# An antibody Fv against a Photobacterium damselae Rrf2 family transcriptional regulator

Target (residues written without a prefix): MTGPQFIAINILIHISINKKITSRELAISTSSSVSYIEQILAVLKRDGYIKSSRGPGGGYTLNKDAKKIAIIQVLNSFNNKTLNKIEQEIYRSVYHNIKTLTLYDISQKIPSVCLEEILIN

Starting Fv (heavy chain H: and light chain L:, each numbered sequentially): VH: QVQLQESGPGLVKPSQTLSLTCSFSGFSLGDTGYLYGWIRQPSGKGLEWLAYIIFGRLKYYNPSLKSRLTISKDTSKNQVSLKITSVTAADTAVYFCARGDVLFFDYWGQGTLVTVSS VL: DIQMTQSTSSLSASVGDRVTITCRASQRIGKYLAWYQQKPGKAVKLLIYYADSLESGVPSRFSGSGSGTDYTLTISSLQQEDFATYFCQQVYSLTLTFGQGTKLEIK

Predicted complex (target, then binder):
Amino acid sequence: MTGPQFIAINILIHISINKKITSRELAISTSSSVSYIEQILAVLKRDGYIKSSRGPGGGYTLNKDAKKIAIIQVLNSFNNKTLNKIEQEIYRSVYHNIKTLTLYDISQKIPSVCLEEILIN
Amino acid sequence: QVQLQESGPGLVKPSQTLSLTCSFSGFSLGDTGYLYGWIRQPSGKGLEWLAYIIFGRLKYYNPSLKSRLTISKDTSKNQVSLKITSVTAADTAVYFCARGDVLFFDYWGQGTLVTVSS
Amino acid sequence: DIQMTQSTSSLSASVGDRVTITCRASQRIGKYLAWYQQKPGKAVKLLIYYADSLESGVPSRFSGSGSGTDYTLTISSLQQEDFATYFCQQVYSLTLTFGQGTKLEIK
Repeated sequence: MTGPQFIAINILIHISINKKITSRELAISTSSSVSYIEQILAVLKRDGYIKSSRGPGGGYTLNKDAKKIAIIQVLNSFNNKTLNKIEQEIYRSVYHNIKTLTLYDISQKIPSVCLEEILIN
Repeated sequence: QVQLQESGPGLVKPSQTLSLTCSFSGFSLGDTGYLYGWIRQPSGKGLEWLAYIIFGRLKYYNPSLKSRLTISKDTSKNQVSLKITSVTAADTAVYFCARGDVLFFDYWGQGTLVTVSS
Repeated sequence: DIQMTQSTSSLSASVGDRVTITCRASQRIGKYLAWYQQKPGKAVKLLIYYADSLESGVPSRFSGSGSGTDYTLTISSLQQEDFATYFCQQVYSLTLTFGQGTKLEIK
């Protein structure tokens, strides 16, 4: 898993738990620059995982139920190039092992101590 | 707004190859996160999954039919196709195409009847 | 393959009835189960995903429940438009399987 893929899943978890969150809040939570977070958010919005919200407190919300967001689908959003034969076999093996893993499933496994750090007030 | 339409030959003779096409509107197949599948239903019977393609390149087939099935995707035509070789009367069915979010088929076509008969 | 069994092939009911349709998997499937509605001449419709989550645009009288190997679809107050065939499907495996279907008929 690459750095952008890890950050993308982190972002989706924060949005899922907080229901709505800004790019600045995500940058703080992930210890990343706002510019980098916005690049990742652009990919997630392009591929239909999130939508932007306007007005006071703007930010991002999920665009589909976390139970429909397969982690393998998110990983694929950051692999836009034609896969060579080795890469295809790697993706086949990952898909075989995590096909059912959803954003919802991961959110249910987060320990309560970590949830307090993710939640914003 | 997403719509799927199956197209097929209607009538096919035994031993021939059945070719089916699913055309998409309101959605571009260039988006790579969806699963595209084929399902069939013989008259008065249940649904039988045939194949799906995901990420534009990973293909999965019903094991009982695997040697006879080929699924393909043509992004430029916004189409997904299925071929079934060496058909028999047992392949007479309504054929559906469907799209899903990796796990769940949320859009289906209305189906196209294919009859295998001499 | 994971076999999906809907033990009731046909069920008769009246408008206003509470109807329960069952589905059993040959192994645990972790709530990776969908329910579909099929009417003649119409596209198949997703009703319930993840065993118990209602698809957008589906009336709230539909609900799903279950875990492990045993799953149910419930229609709390049957309407005229609900007479159809209902299928469960496991989505846990790489190879997908459907239940045989339960046809819900007017009494």

All structures and binding outcomes here were computed by a model, and none was measured in an experiment.

## The heavy-chain loops and their neighbours

Round 1 changed H:arginine 57 to aspartate and H:tyrosine 60 to phenylalanine, both in CDR-H2. Computed binding held level, so the starting design remained the baseline, the best design so far on which each round was built. H:Asp57 gave up the arginine's packing against Leu83. H:Phe60, lacking a hydroxyl, lost the hydrogen bond to His96 but lay against Arg92 and Tyr95. New packing by H:Phe55 and H:Leu58 on Tyr91 may have offset the losses.

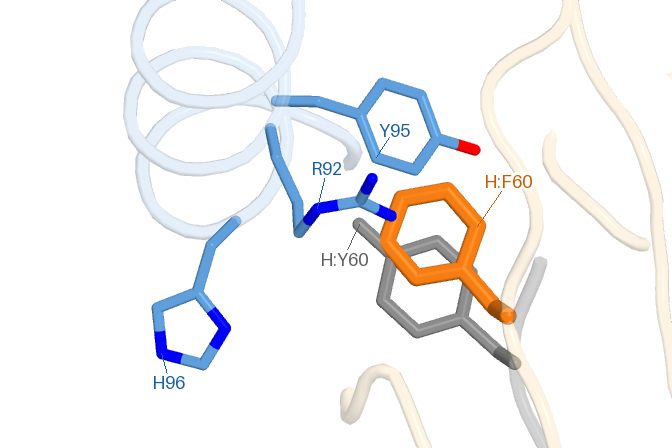
H:tyrosine 60 (old, gray) to phenylalanine (new, orange), with the target's Arg92, Tyr95 and His96 in blue. The close-ups each come from a single predicted structure, whose polar contacts are dashed; a bond that most other predictions lack is treated as absent in the text.

Round 2 swapped H:tyrosine 34 to leucine in CDR-H1 and H:aspartate 101 to tyrosine in CDR-H3. Computed binding went down sharply. H:Asp101 had formed a salt bridge with Lys64, which the neutral tyrosine replaced with a hydrogen bond and packing. Since H:Tyr34 had only grazed the target, the lost charge seemed the likelier cause, though neither swap was tested alone.

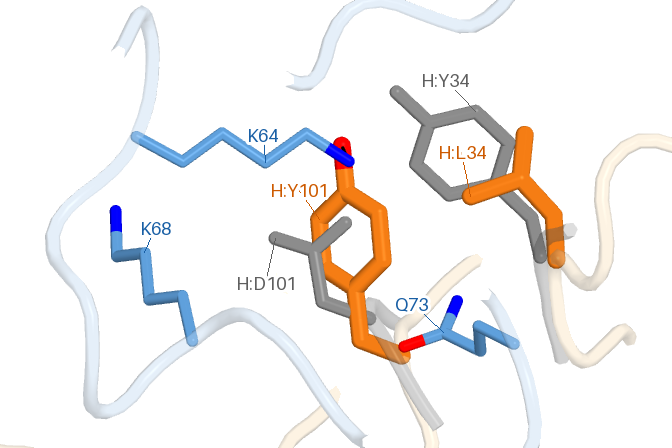
H:aspartate 101 to tyrosine and H:tyrosine 34 to leucine, near Lys64, Lys68 and Gln73.

Round 3 paired H:phenylalanine 55 to leucine with L:tyrosine 50 to arginine. The result was less likely to bind, by the model. H:Leu55 kept Ile72 and Asn76 but exchanged Gln73 for Tyr95. In CDR-L2, L:Arg50 gained a salt bridge to Asp105 while losing the packing against Tyr104. Removing either aromatic ring could have been responsible.

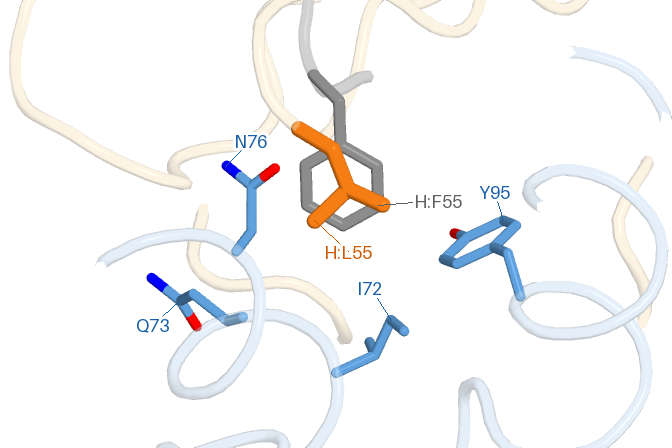
H:phenylalanine 55 to leucine, among Ile72, Gln73, Asn76 and Tyr95.

Round 4 took H:tyrosine 52 to arginine and H:phenylalanine 55 to tyrosine, a pair expected to reduce affinity greatly. H:Tyr52 had packed against and hydrogen-bonded to Tyr95, while H:Phe55 had covered Ile72, Gln73 and Asn76. The model could not place this variant reliably, leaving no new contacts to explain the drop.

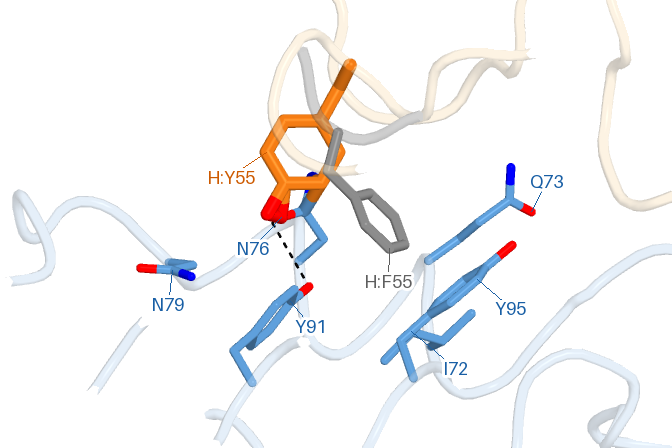
H:phenylalanine 55 to tyrosine, with Ile72, Gln73, Asn76 and Tyr95 among the residues drawn.

## The light-chain face

Round 5 changed L:serine 53 to glutamate and L:serine 93 to tyrosine, and computed binding went down. L:Glu53 turned a hydrogen bond with Lys67 into a salt bridge, but also brought its negative charge close to Asp65. That repulsion, and the lost bond from L:Tyr50 to Asp105, may have outweighed the gain. In CDR-L3, L:Tyr93 kept the backbone hydrogen bond to Lys99.

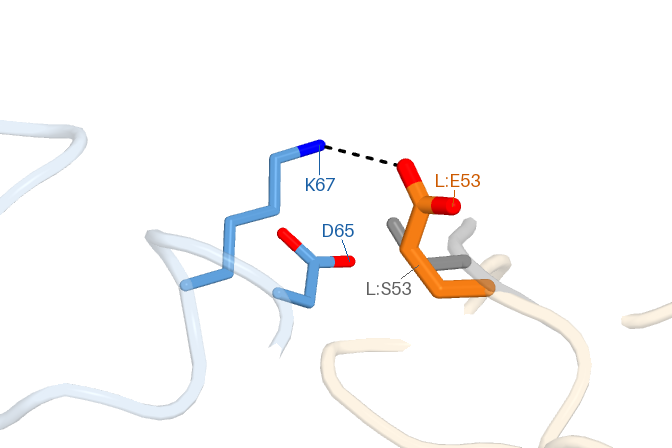
L:serine 53 to glutamate, beside Asp65 and Lys67.

In round 6, L:glutamate 55 to alanine came with L:leucine 94 to histidine. The model judged binding less likely. Alanine erased a salt bridge to Lys68, whereas L:His94 kept the packing on Tyr95 and His96 and added hydrogen bonds to His96. Those additions apparently did not repay the lost charge pair, although the histidine may have had its own cost.

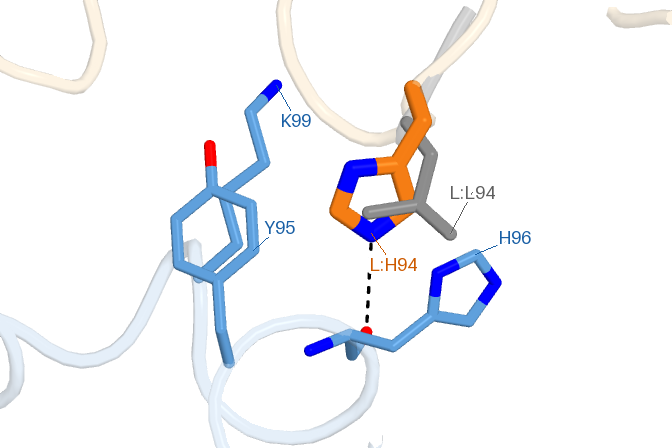
L:leucine 94 to histidine, near Tyr95, His96 and Lys99.

Round 7 swapped L:tyrosine 32 to arginine and L:serine 93 to glycine. Computed binding went up, and both swaps entered the baseline. In CDR-L1, L:Arg32 preserved the tyrosine's contacts with Thr100 and converted its hydrogen bond with Asp105 into a salt bridge, a plausible source of the pair's gain. L:Gly93 still bonded to Lys99 through the backbone, which needs no side chain.

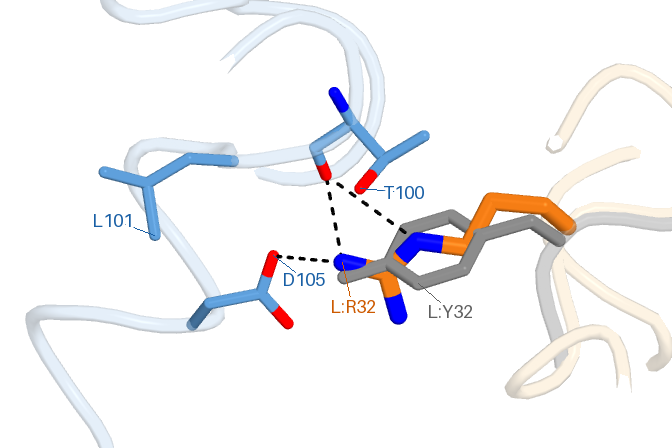
L:tyrosine 32 to arginine, with Thr100, Leu101 and Asp105.

Round 8 made a single swap, L:tyrosine 50 to leucine, which was expected to reduce affinity severely. Leucine still reached Lys67 but neither packed against Tyr104 nor bonded to Asp105. The arginine in round 3 had also lost Tyr104, suggesting that this site favored an aromatic ring with a polar tip.

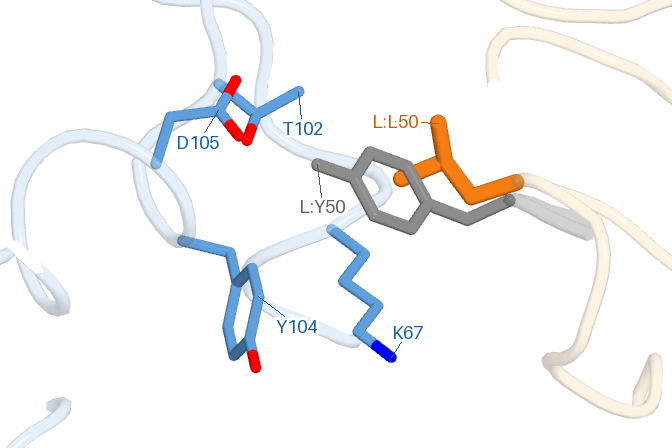
L:tyrosine 50 to leucine, among Lys67, Thr102, Tyr104 and Asp105.

## Around Tyr95 and Thr100

Round 9 changed L:tyrosine 92 to aspartate in CDR-L3. Computed binding hardly moved, and the baseline stood. The ring had rested on Thr100, which the shorter aspartate only brushed. H:Leu103 picked up packing there, perhaps compensating.

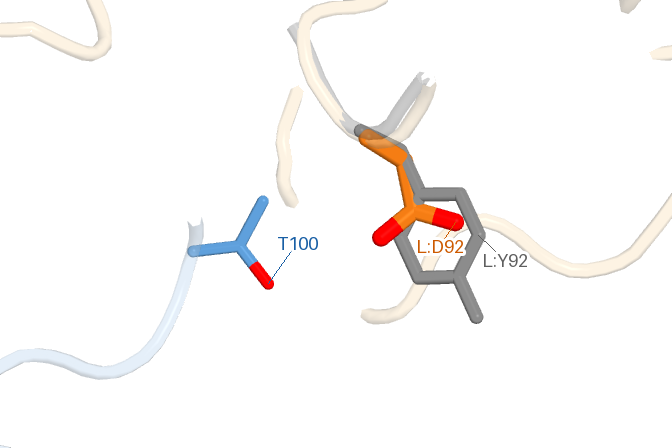
L:tyrosine 92 to aspartate, beside Thr100.

Round 10 combined H:threonine 32 to serine with H:tyrosine 60 to phenylalanine. Expected affinity stayed about the same, and neither was kept. Both threonine and serine merely skimmed the surface around Asn76. H:Phe60 again traded His96 for Arg92 while holding Tyr95.

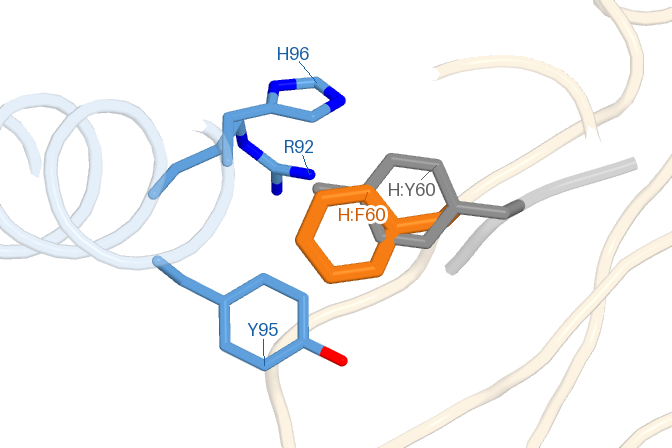
H:tyrosine 60 to phenylalanine, near Arg92, Tyr95 and His96.

Round 11 joined H:tyrosine 60 to phenylalanine with L:tyrosine 92 to aspartate. By the model, this variant was about as likely to bind as the baseline, which stayed in place. H:Phe60 repeated its trade, and L:Asp92 made only glancing contact with Lys99 and Thr100. The heavy-chain hydroxyl and the light-chain ring thus appeared dispensable even together.

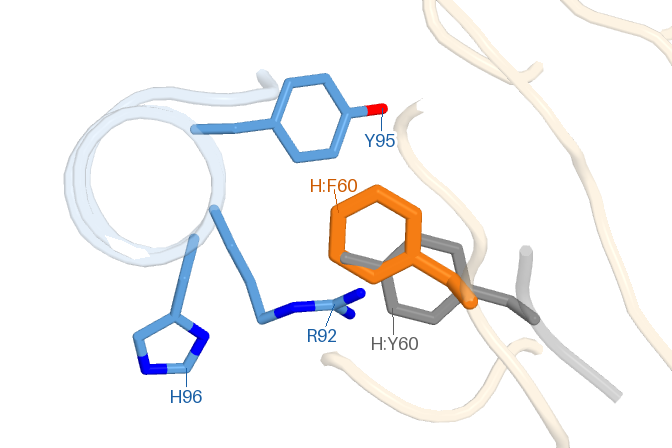
Arg92, Tyr95 and His96 around the swap of H:tyrosine 60 to phenylalanine.

## CDR-H1, CDR-H2 and the light-chain framework

Round 12 swapped H:leucine 35 to proline in CDR-H1. It was expected to enhance affinity and joined the baseline. Neither residue made lasting contact with the target, but CDR-H3 gathered around Lys68: H:Asp101 and H:Val102 packed against it, and H:Asp106 formed a salt bridge. Proline restricts the backbone, so it may have acted indirectly by repositioning the neighbouring loop.

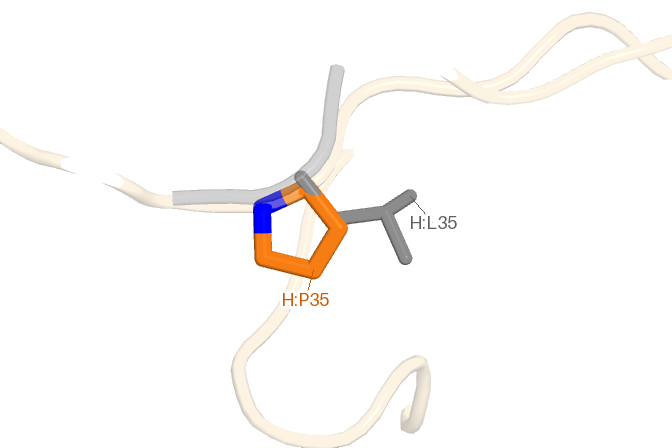
H:leucine 35 to proline, with no target residue near enough to draw.

In round 13, H:tyrosine 52 to methionine sent computed binding down. The flexible methionine scarcely reached Tyr95, where tyrosine had supplied both packing and a hydrogen bond. H:Leu58 also lost Tyr95, and H:Phe55 lost Tyr91, suggesting that the ring had helped seat CDR-H2.

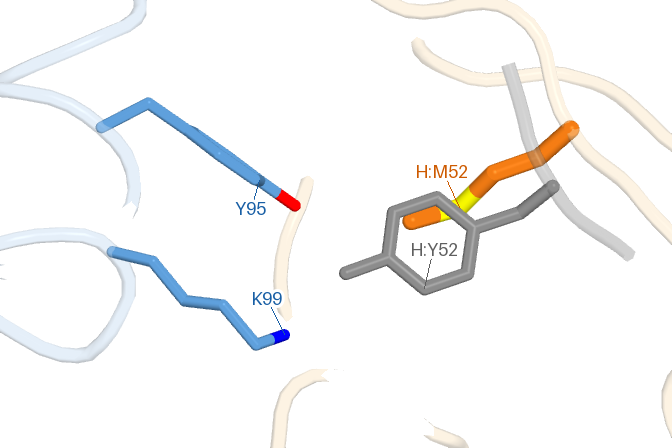
H:tyrosine 52 to methionine, near Tyr95 and Lys99.

Round 14 changed H:aspartate 31 to threonine and, in the framework, L:tyrosine 49 to tryptophan. The pair was expected to reduce affinity. H:Thr31 added only a faint touch on Asp47. L:Trp49 retained the packing on Asp65, Lys67 and Lys68 but lost the hydrogen bond to Asp65, and the bridge from H:Asp106 to Lys68 disappeared. The bulkier ring may have fitted this charged patch less well.

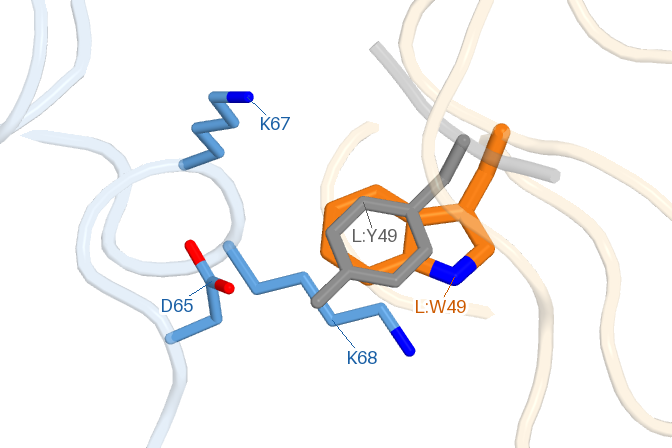
L:tyrosine 49 to tryptophan, beside Asp65, Lys67 and Lys68.

Round 15 took L:tyrosine 49 to glycine, making the design far less likely to bind, by the model. Without a side chain, the position lost its packing as well as the bond to Asp65, and CDR-H3 lost contacts with Lys68. The milder drop with tryptophan suggested that ring packing supplied much of this position's value.

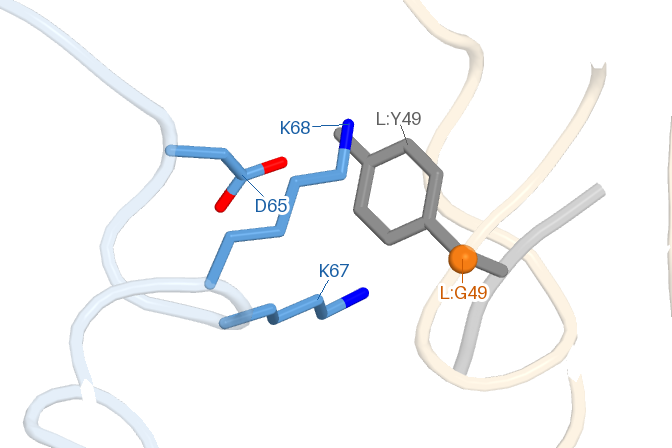
L:tyrosine 49 to glycine, beside Asp65, Lys67 and Lys68.

Round 16 paired H:glycine 33 to glutamine with H:arginine 57 to valine. Computed binding rose, and both were kept. Where glycine had only brushed Gln73, H:Gln33 bonded to it through the backbone, packed against Asp47 and hydrogen-bonded to Ser77. The compact, nonpolar H:Val57 settled against Leu83 and Gln88, replacing arginine's loose contacts. Either swap, or both, could have produced the gain.

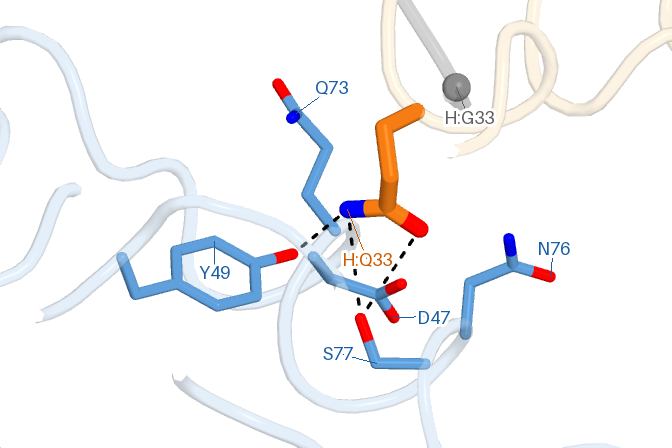
H:glycine 33 to glutamine, among Asp47, Tyr49, Gln73, Asn76 and Ser77.

## The whole interface

The best design came from round 16 and carried L:Arg32, L:Gly93, H:Gln33, H:Pro35 and H:Val57. Its computed binding was far above that of the start, and its interface was predicted with confidence.

Its sequence: VH: QVQLQESGPGLVKPSQTLSLTCSFSGFSLGDTQYPYGWIRQPSGKGLEWLAYIIFGVLKYYNPSLKSRLTISKDTSKNQVSLKITSVTAADTAVYFCARGDVLFFDYWGQGTLVTVSS VL: DIQMTQSTSSLSASVGDRVTITCRASQRIGKRLAWYQQKPGKAVKLLIYYADSLESGVPSRFSGSGSGTDYTLTISSLQQEDFATYFCQQVYGLTLTFGQGTKLEIK

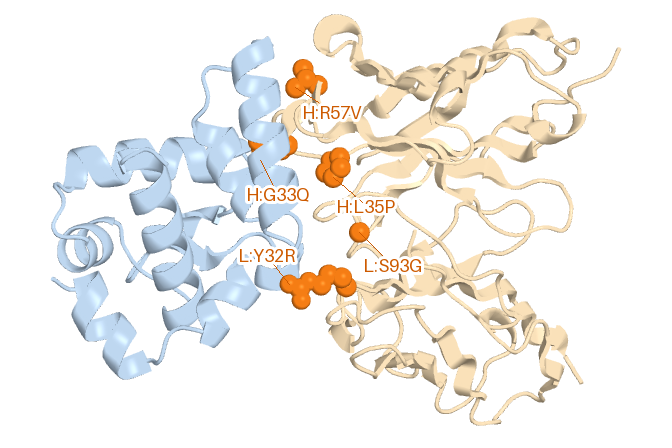
The final complex, with the target pale blue, the binder pale orange and side chains that differ from the start as orange spheres.

The predictions favored tyrosines that both packed and hydrogen-bonded: L:Tyr49 at Asp65, L:Tyr50 at Tyr104 and Asp105, and H:Tyr52 at Tyr95. Single swaps supported each of these, as well as H:Pro35 behind the contact surface.

Paired swaps gave less direct support to matched charges, with H:Asp101 facing Lys64, L:Glu55 facing Lys68 and L:Arg32 facing Asp105. They also pointed to a long polar side chain at H:33, phenylalanine at H:55 and a small nonpolar one at H:57. H:60 tolerated phenylalanine, L:92 tolerated aspartate, and L:93 made its contact through the backbone.

By the model, the changes to avoid were replacing the anchoring tyrosines, removing the acids that met the target's lysines and, probably, adding a negative charge beside Asp65.